The target is type III pantothenate kinase from a Betaproteobacteria bacterium.

Target sequence: MILVLDCGNSRLKWGLAGPHGWVSQGNVANQEIGTLALRDWQNLPRPARVVGVNVAGEATRVRVEAQLDRRAPPRC

Starting nanobody, numbered sequentially like the target: QVQLVESGGGLVQAGGSLRLSCAASGYTFGIKAVGWYRQAPGKERELVAGILLAVGFTYYADSVKGRFTISRDNAKNTVYLQMNSLKPEDTAVYYCAAPYLGYGFILYWGQGTQVTVSS

Modelled complex:
């Protein structure tokens, strides 16, 4: 599973890609990015990778990273 | 294995205040976000407030902005929801939840605490 992020000026677009296409996707206002793990990503499987494109400020990056587990990326 | 326990619910008159507590115990080092949710009878559970523990971020639903405040006490592993200017439409079971890292975005839920606001 690959989590794909597109960080726009006002909204973050996101998609979780599986082997057969998109499993889930959506978008969120930039000021609500910190709710993703509490709402939009609820019950989604753990991504093996996170890939981001486009412009993102430091605040956006740290809020997204705070909701991801970076300590033990899946290798299984 | 993390355990969340809510407390502080009860019966209060409209315009009153309550403070809910979400105490975390067990393997708490992986908790990076906490949400307060509520569910009224016949309605879906909704996120009313959220906090990221490592960075400066809080969230409030429009229906509670200016009335509810989410906060944390690092020393007690506890997240609070201060609810002021309560309205009858705030009546619900309130839950706290946190994502458990290592299993995707699966939320660990508390048992819930009832809040009843009489008119």
């Amino acid at each position: 599973m690959i989590l794909v992020l597109d960080c726009g000026n006002s909204r973050l677009k996101w998609g979780l890609a599986g082997p057969h296409g998109w499993v889930s996707q959506g978008n969120v206002a930039n000021q609500e990015i910190g709710t993703l793990a509490l709402r939009d990503w609820q019950n989604l499987p753990r991504p093996a990778r996170v890939v981001g494109v486009n412009v993102a400020g430091e605040a956006t990056r740290v809020r997204v990273e705070a909701q991801l587990d970076r300590r033990a990326p899946p290798r299984c | 294995q993390v355990q969340l326990v809510e407390s502080g619910g009860g019966l209060v008159q409209a315009g009153g205040s309550l403070r809910l507590s979400c105490a975390a115990s067990g393997y708490t080092f992986g908790i990076k976000a906490v949400g307060w949710y509520r569910q009224a009878p016949g309605k879906e559970r909704e996120l009313v407030a959220g906090i990221l523990l490592a960075v400066g971020f809080t969230y409030y639903a429009d229906s509670v902005k200016g009335r509810f405040t989410i906060s944390r006490d690092n020393a007690k592993n506890t997240v609070y929801l201060q609810m002021n200017s309560l309205k009858p439409e705030d009546t619900a079971v309130y839950y706290c939840a946190a994502p458990y890292l290592g299993y995707g975005f699966i939320l660990y839920w508390g048992q819930g605490t009832q809040v009843t606001v009489s008119s």

Nothing here is measured: all structures and effects on binding are computed predictions.

## Design 1: L101Q

The binder's L101, in CDR3, rests against target D69. Following L101Q, how does binding compare with the starting design, our first reference?

Prediction: It is far worse. No reliable pose emerges, so contacts cannot explain why, though this spot may need a nonpolar side chain.

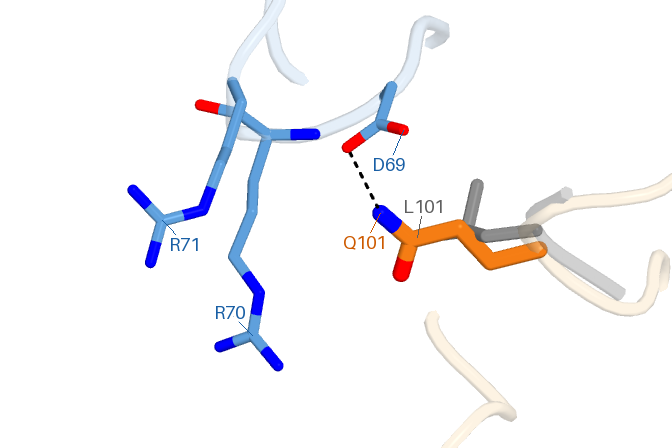
L101Q near target D69, R70 and R71, with the old side chain gray, the new one orange and target residues blue. In every panel, a dashed line is a polar contact in that particular model; only those that persist from model to model count as bonds in the text.

## Design 2: G56P

In CDR2, the backbone of G56 hydrogen-bonds to target R63. Does G56P favour binding or disfavour it?

Prediction: Favours it, making this the reference. Proline only grazes R63, but binder F57 gains target Q31 and binder L107 gains target L38. Replacing flexible glycine may steady the loop.

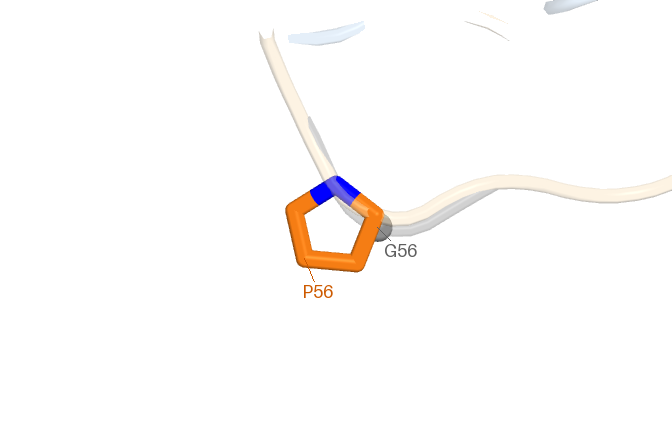
G56P, with no target residue close enough to draw.

## Design 3: F57Y/F105W

Binder F57 touches target Q31, E32, G34, T35 and R63. Binder F105 nestles among target A37, W41, L44, P47 and L68, with backbone bonds to N43 and L44. Does F57Y/F105W bring stronger binding?

Prediction: Yes, and both swaps carry forward. Y57 hydrogen-bonds to the target backbone at Q31 and G34, while W105 keeps the old contacts and bonds to Q67's backbone. Both rings add a polar group, and either may drive the gain.

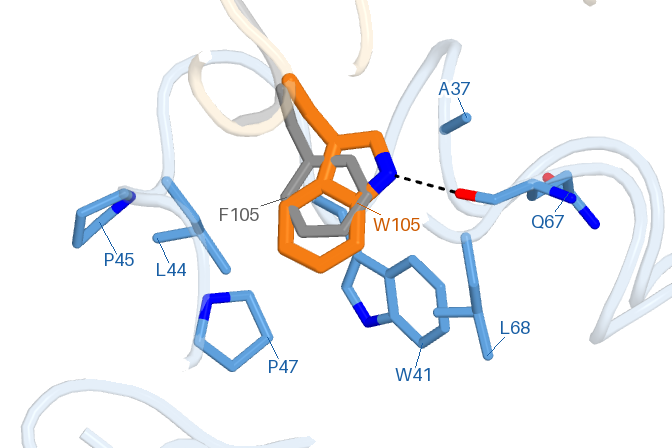
F105W among target A37, W41, L44, P47, Q67 and L68.

## Design 4: L52Y/L101M

Binder L52, in CDR2, meets target G34, R63 and Q67; binder L101 now meets Q67 and L68. With L52Y/L101M, should we expect improvement?

Prediction: No, expect a steep decline. Y52 hydrogen-bonds to G34 and Q67, and M101 shifts to target D69, but binder A33, L47 and V55 lose contacts. The larger ring may crowd its neighbours, though methionine could also be responsible.

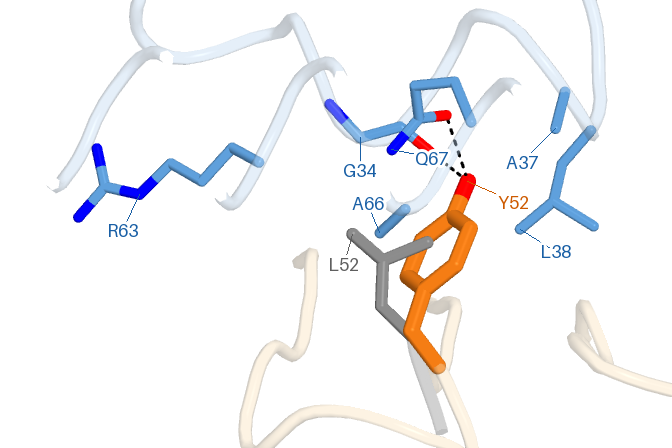
L52Y beside target G34, A37, L38, R63 and Q67.

## Design 5: T28I/P99A/Y103K

Binder T28, in CDR1, has no lasting contact. In CDR3, P99 touches target A37 and Y103 brushes target R46. How does T28I/P99A/Y103K compare with the reference?

Prediction: It binds better and becomes the reference. I28 stays uninvolved, A99 keeps A37, and K103 pairs backbones with R46, which binder L101 also reaches. Binder Y59 loses its bond to target R39. CDR3 may settle better, but no swap is isolated.

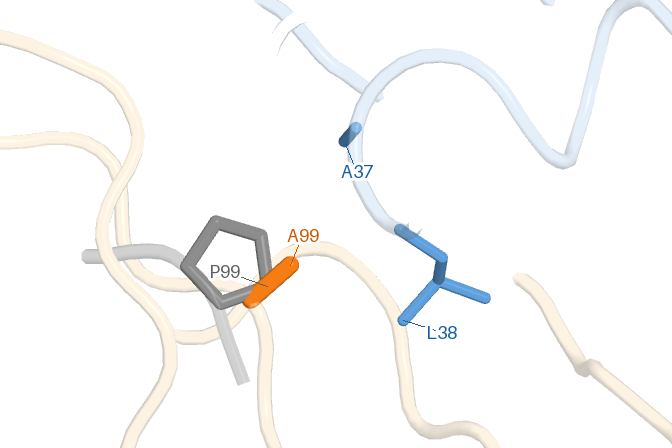
P99A beside target A37 and L38.

## Design 6: Y57Q

Binder Y57 bonds to the backbone of target Q31 and G34 and leans on R63. Does Y57Q help binding or hinder it?

Prediction: Hinders it greatly. Glutamine hydrogen-bonds to R63 but abandons Q31 and G34. Polarity alone apparently cannot replace the ring's reach and surface.

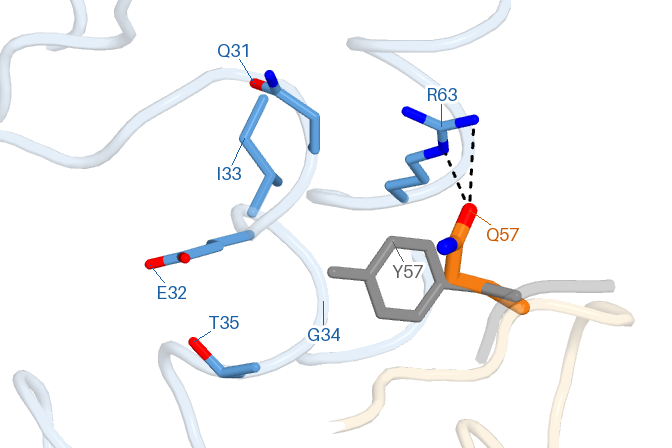
Y57Q near target Q31, G34 and R63.

## Design 7: K103V

Binder K103 holds target R46 backbone to backbone. Does K103V strengthen binding?

Prediction: No; binding roughly matches the reference, so lysine stays. Valine keeps the same bond, suggesting that the charge is dispensable.

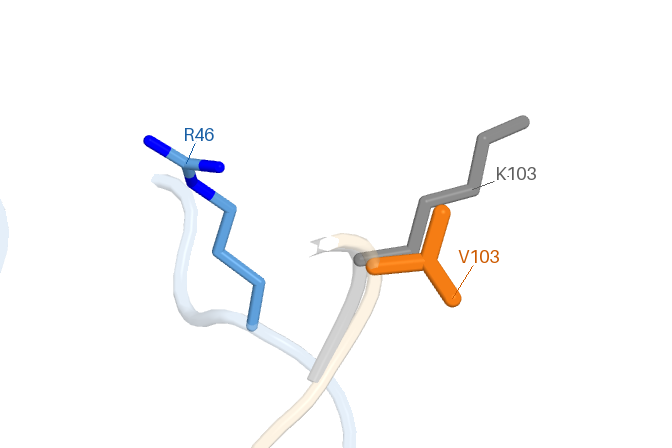
K103V beside target R46.

## Design 8: F29G/G35L/W105Y

Binder F29 has no steady contact, G35 skims target L38, and W105 fills the pocket by target W41. If we introduced F29G/G35L/W105Y, should the binder improve?

Prediction: No, expect a severe decline, with no dependable pose. Removing a ring at 29 or adding bulk at 35 might disturb the binder's fold, but no contacts are available to tell us.

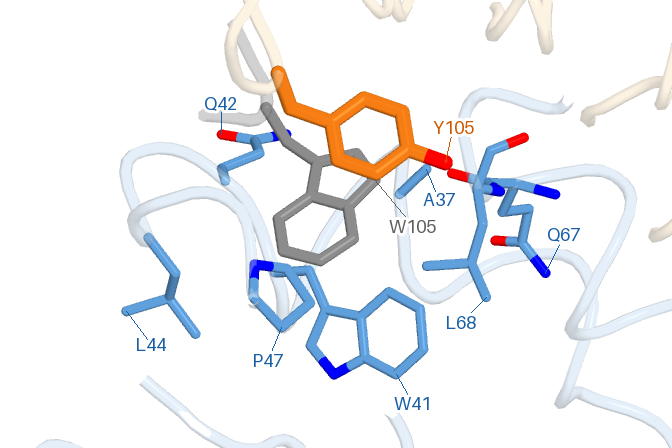
W105Y, laid onto the reference pose, near target A37, W41 and L44.

## Design 9: V34L/Y57L

Binder V34 lightly touches target L38, while Y57 spans target Q31, G34 and R63. Following V34L/Y57L, how does binding compare?

Prediction: It is much worse. L34 still only skims L38, and L57 keeps only R63, which binder L52 and V55 lose. As with glutamine, losing tyrosine is the likely cost, though V34L may contribute.

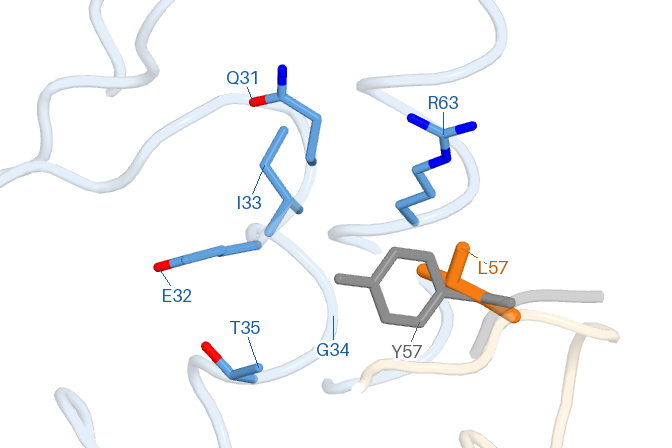
Y57L near target Q31, G34 and R63.

## Design 10: W105Y

Binder W105 occupies the pocket lined by target A37, W41, L44, P47 and L68. Does W105Y alone favour binding or disfavour it?

Prediction: Neither, it seems, and tryptophan stays. Tyrosine loses P47 and L68 but gains Q42 and keeps the bonds to the target backbone. Either ring appears to serve, which implicates F29G, G35L or the combination in design 8.

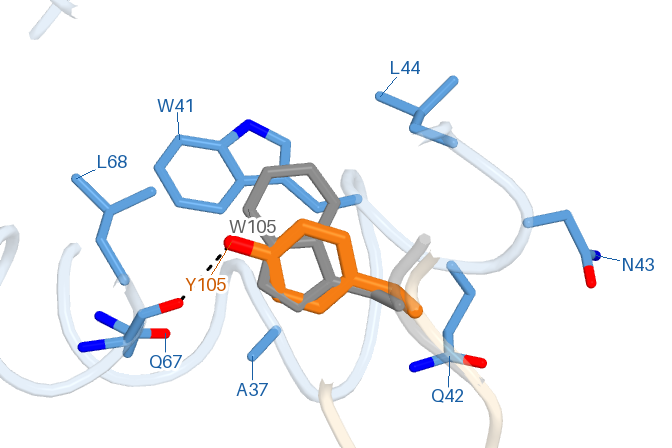
W105Y among target A37, W41, Q42, L44 and Q67.

## Design 11: F29I/Y59T

Binder F29 makes no lasting contact; Y59, in CDR2, lies against target E32 and T35. Does F29I/Y59T bring stronger binding?

Prediction: No, binding weakens. I29 stays uninvolved, and T59 keeps only T35. Threonine is probably too short for E32, although F29I could matter indirectly.

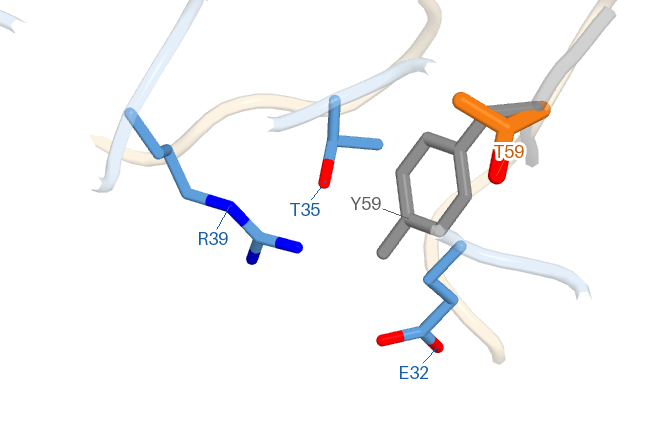
Y59T near target E32, T35 and R39.

## Design 12: G35A/Y59L/A99V

Binder G35 grazes target L38, Y59 covers target E32 and T35, and A99 touches target A37. Should we expect G35A/Y59L/A99V to improve the binder?

Prediction: No, expect a large decline. The binder docks differently, with L59 on target R49, V99 on target W22 and A35 out of steady contact. Extra bulk at 35 or 99, or losing the ring at 59, may spoil the original fit.

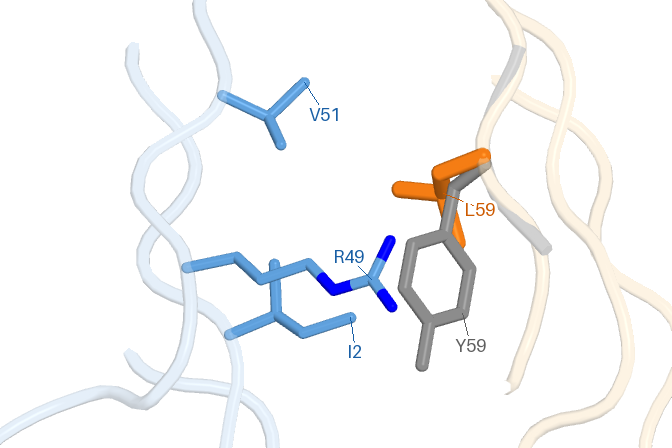
Y59L, with the old binder laid onto the new pose, near target I2, R49 and V51.

## Design 13: L101I/L107Y

In CDR3, L101 contacts target R46, L68 and D69, and L107 contacts target L38 and Q42. How does L101I/L107Y compare with the reference?

Prediction: It binds far worse. I101 retains only D69. Y107 bonds to the backbone of target A37, but binder W105 loses its backbone bonds to target N43 and L44. The new shapes may pull the loop out of register.

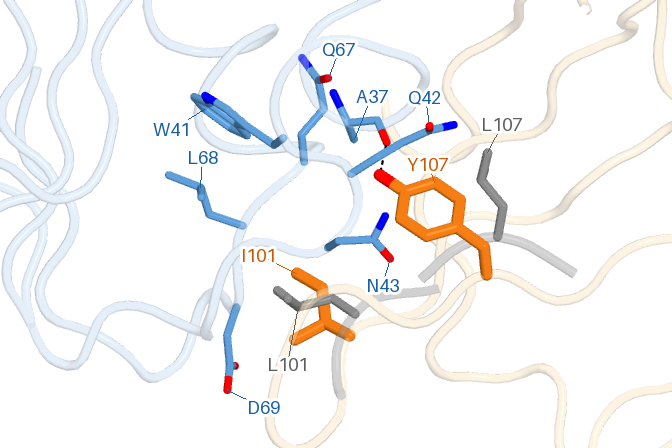
L101I/L107Y near target A37, Q42, L68 and D69.

## Design 14: A33F/Y57F

Binder A33, in CDR1, sits against target L38, and Y57 bonds to target Q31 and G34. Does A33F/Y57F favour binding or disfavour it?

Prediction: Strongly disfavours it, leaving no trustworthy pose. Earlier designs dock with F57, so crowding at 33 is the likelier cause, though losing the hydroxyl may add to it.

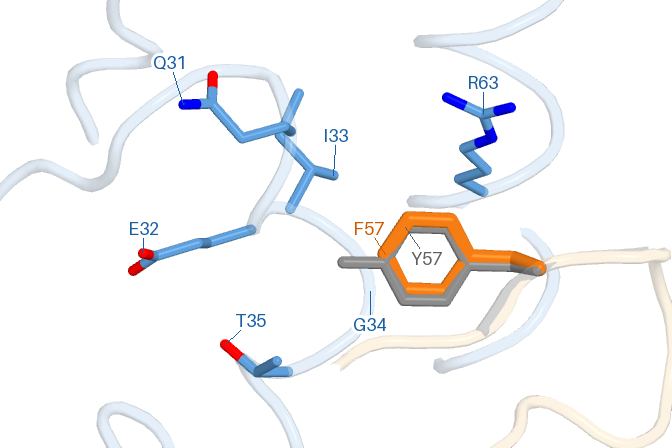
Y57F, laid onto the reference pose, near target Q31, G34 and R63.

## Design 15: Y57S

Binder Y57 reaches target Q31, G34 and R63. Does Y57S, which keeps a hydroxyl, strengthen binding?

Prediction: No, binding weakens. Serine touches only R63, its hydroxyl presumably falling short of the target backbone. The contacts do not explain why it costs less than glutamine.

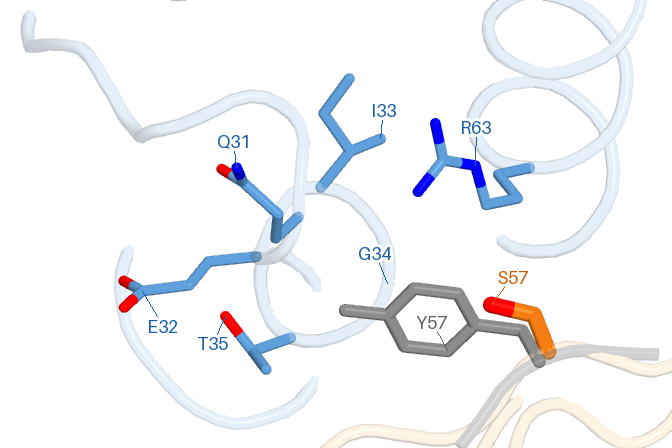
Y57S near target Q31, G34 and R63.

## Design 16: L101Y/G104P/L107E

Binder L101 meets target R46, L68 and D69; G104 brushes target L44, P45 and R46; L107 meets target L38 and Q42. With L101Y/G104P/L107E, should we expect improvement?

Prediction: No, expect a sharp decline, with no credible pose. Added bulk, a constrained backbone or a charge beside L38 could each upset CDR3.

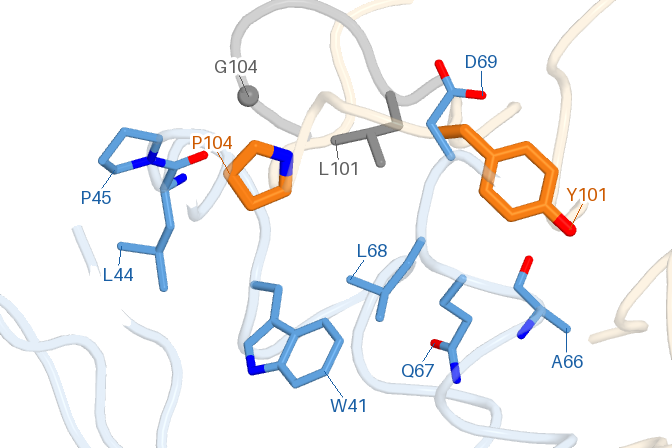
L101Y/G104P, laid onto the reference pose, near target L44, P45, L68 and D69.

## Design 17: P56T/K103R

Binder P56 skims target R63, and K103 pairs backbones with target R46. Following P56T/K103R, how does binding compare?

Prediction: It is comparable, and the reference stands. Both contacts persist, so neither side chain seems essential. Threonine, like proline, may restrain CDR2 more than glycine does.

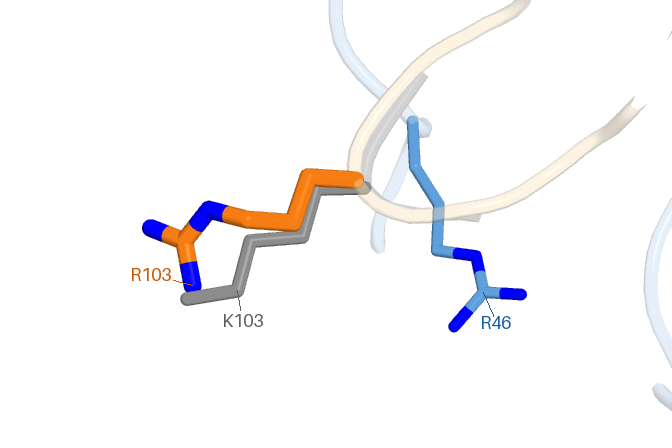
K103R beside target R46.

## Design 18: A99T/W105L

Binder A99 touches target A37, and W105 fills the pocket by target W41. Does A99T/W105L favour binding or disfavour it?

Prediction: Disfavours it. T99 bonds to A37's backbone, but L105 gives up packing with target L44 and P47 and the bond to Q67, while binder G102 loses its bond to target R46. Leucine probably underfills the pocket, though threonine may share the blame.

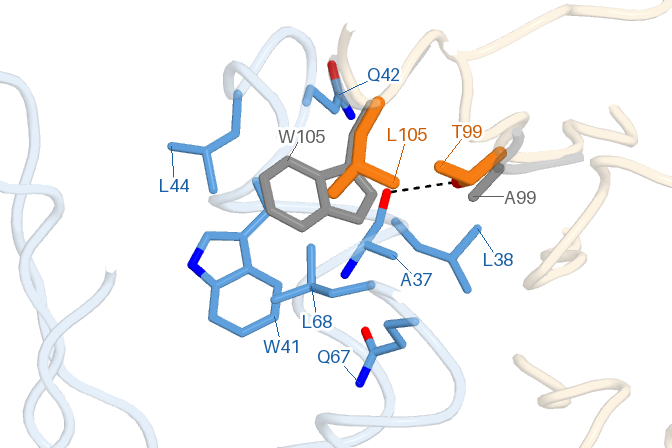
A99T/W105L near target A37, W41, L44, Q67 and L68.

## What the target wants

The best is design 5, carrying T28I/G56P/F57Y/P99A/Y103K/F105W and predicted to bind far better than the start.

Final sequence: QVQLVESGGGLVQAGGSLRLSCAASGYIFGIKAVGWYRQAPGKERELVAGILLAVPYTYYADSVKGRFTISRDNAKNTVYLQMNSLKPEDTAVYYCAAAYLGKGWILYWGQGTQVTVSS

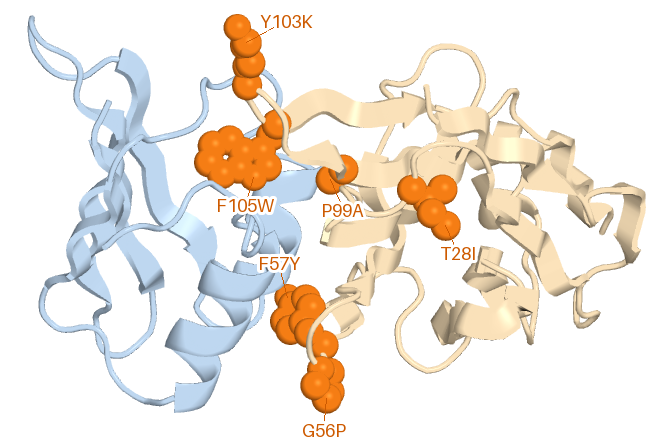
The final complex, with the target pale blue, the binder pale orange and changed side chains as orange spheres.

The predictions favour aromatic anchors that also hydrogen-bond to the target's backbone: tyrosine at binder position 57 for Q31 and G34, and tryptophan or tyrosine at 105 for the W41 pocket. They support keeping Y59 against target E32 and T35, and leucines at 52, 101 and 107, though most of that evidence comes from combined swaps. Framework Y37 and L47, never varied, hold target L38.

Position 103 bonds through its backbone and accepts lysine, arginine or valine, while 56 appears to suit proline or threonine. The predictions argue against glutamine at 101, nonaromatic residues at 57 and, less certainly, leucine at 105 or bulk at 33, 35 and 99. A new hydrogen bond is not expected to pay when existing packing and backbone bonds are lost.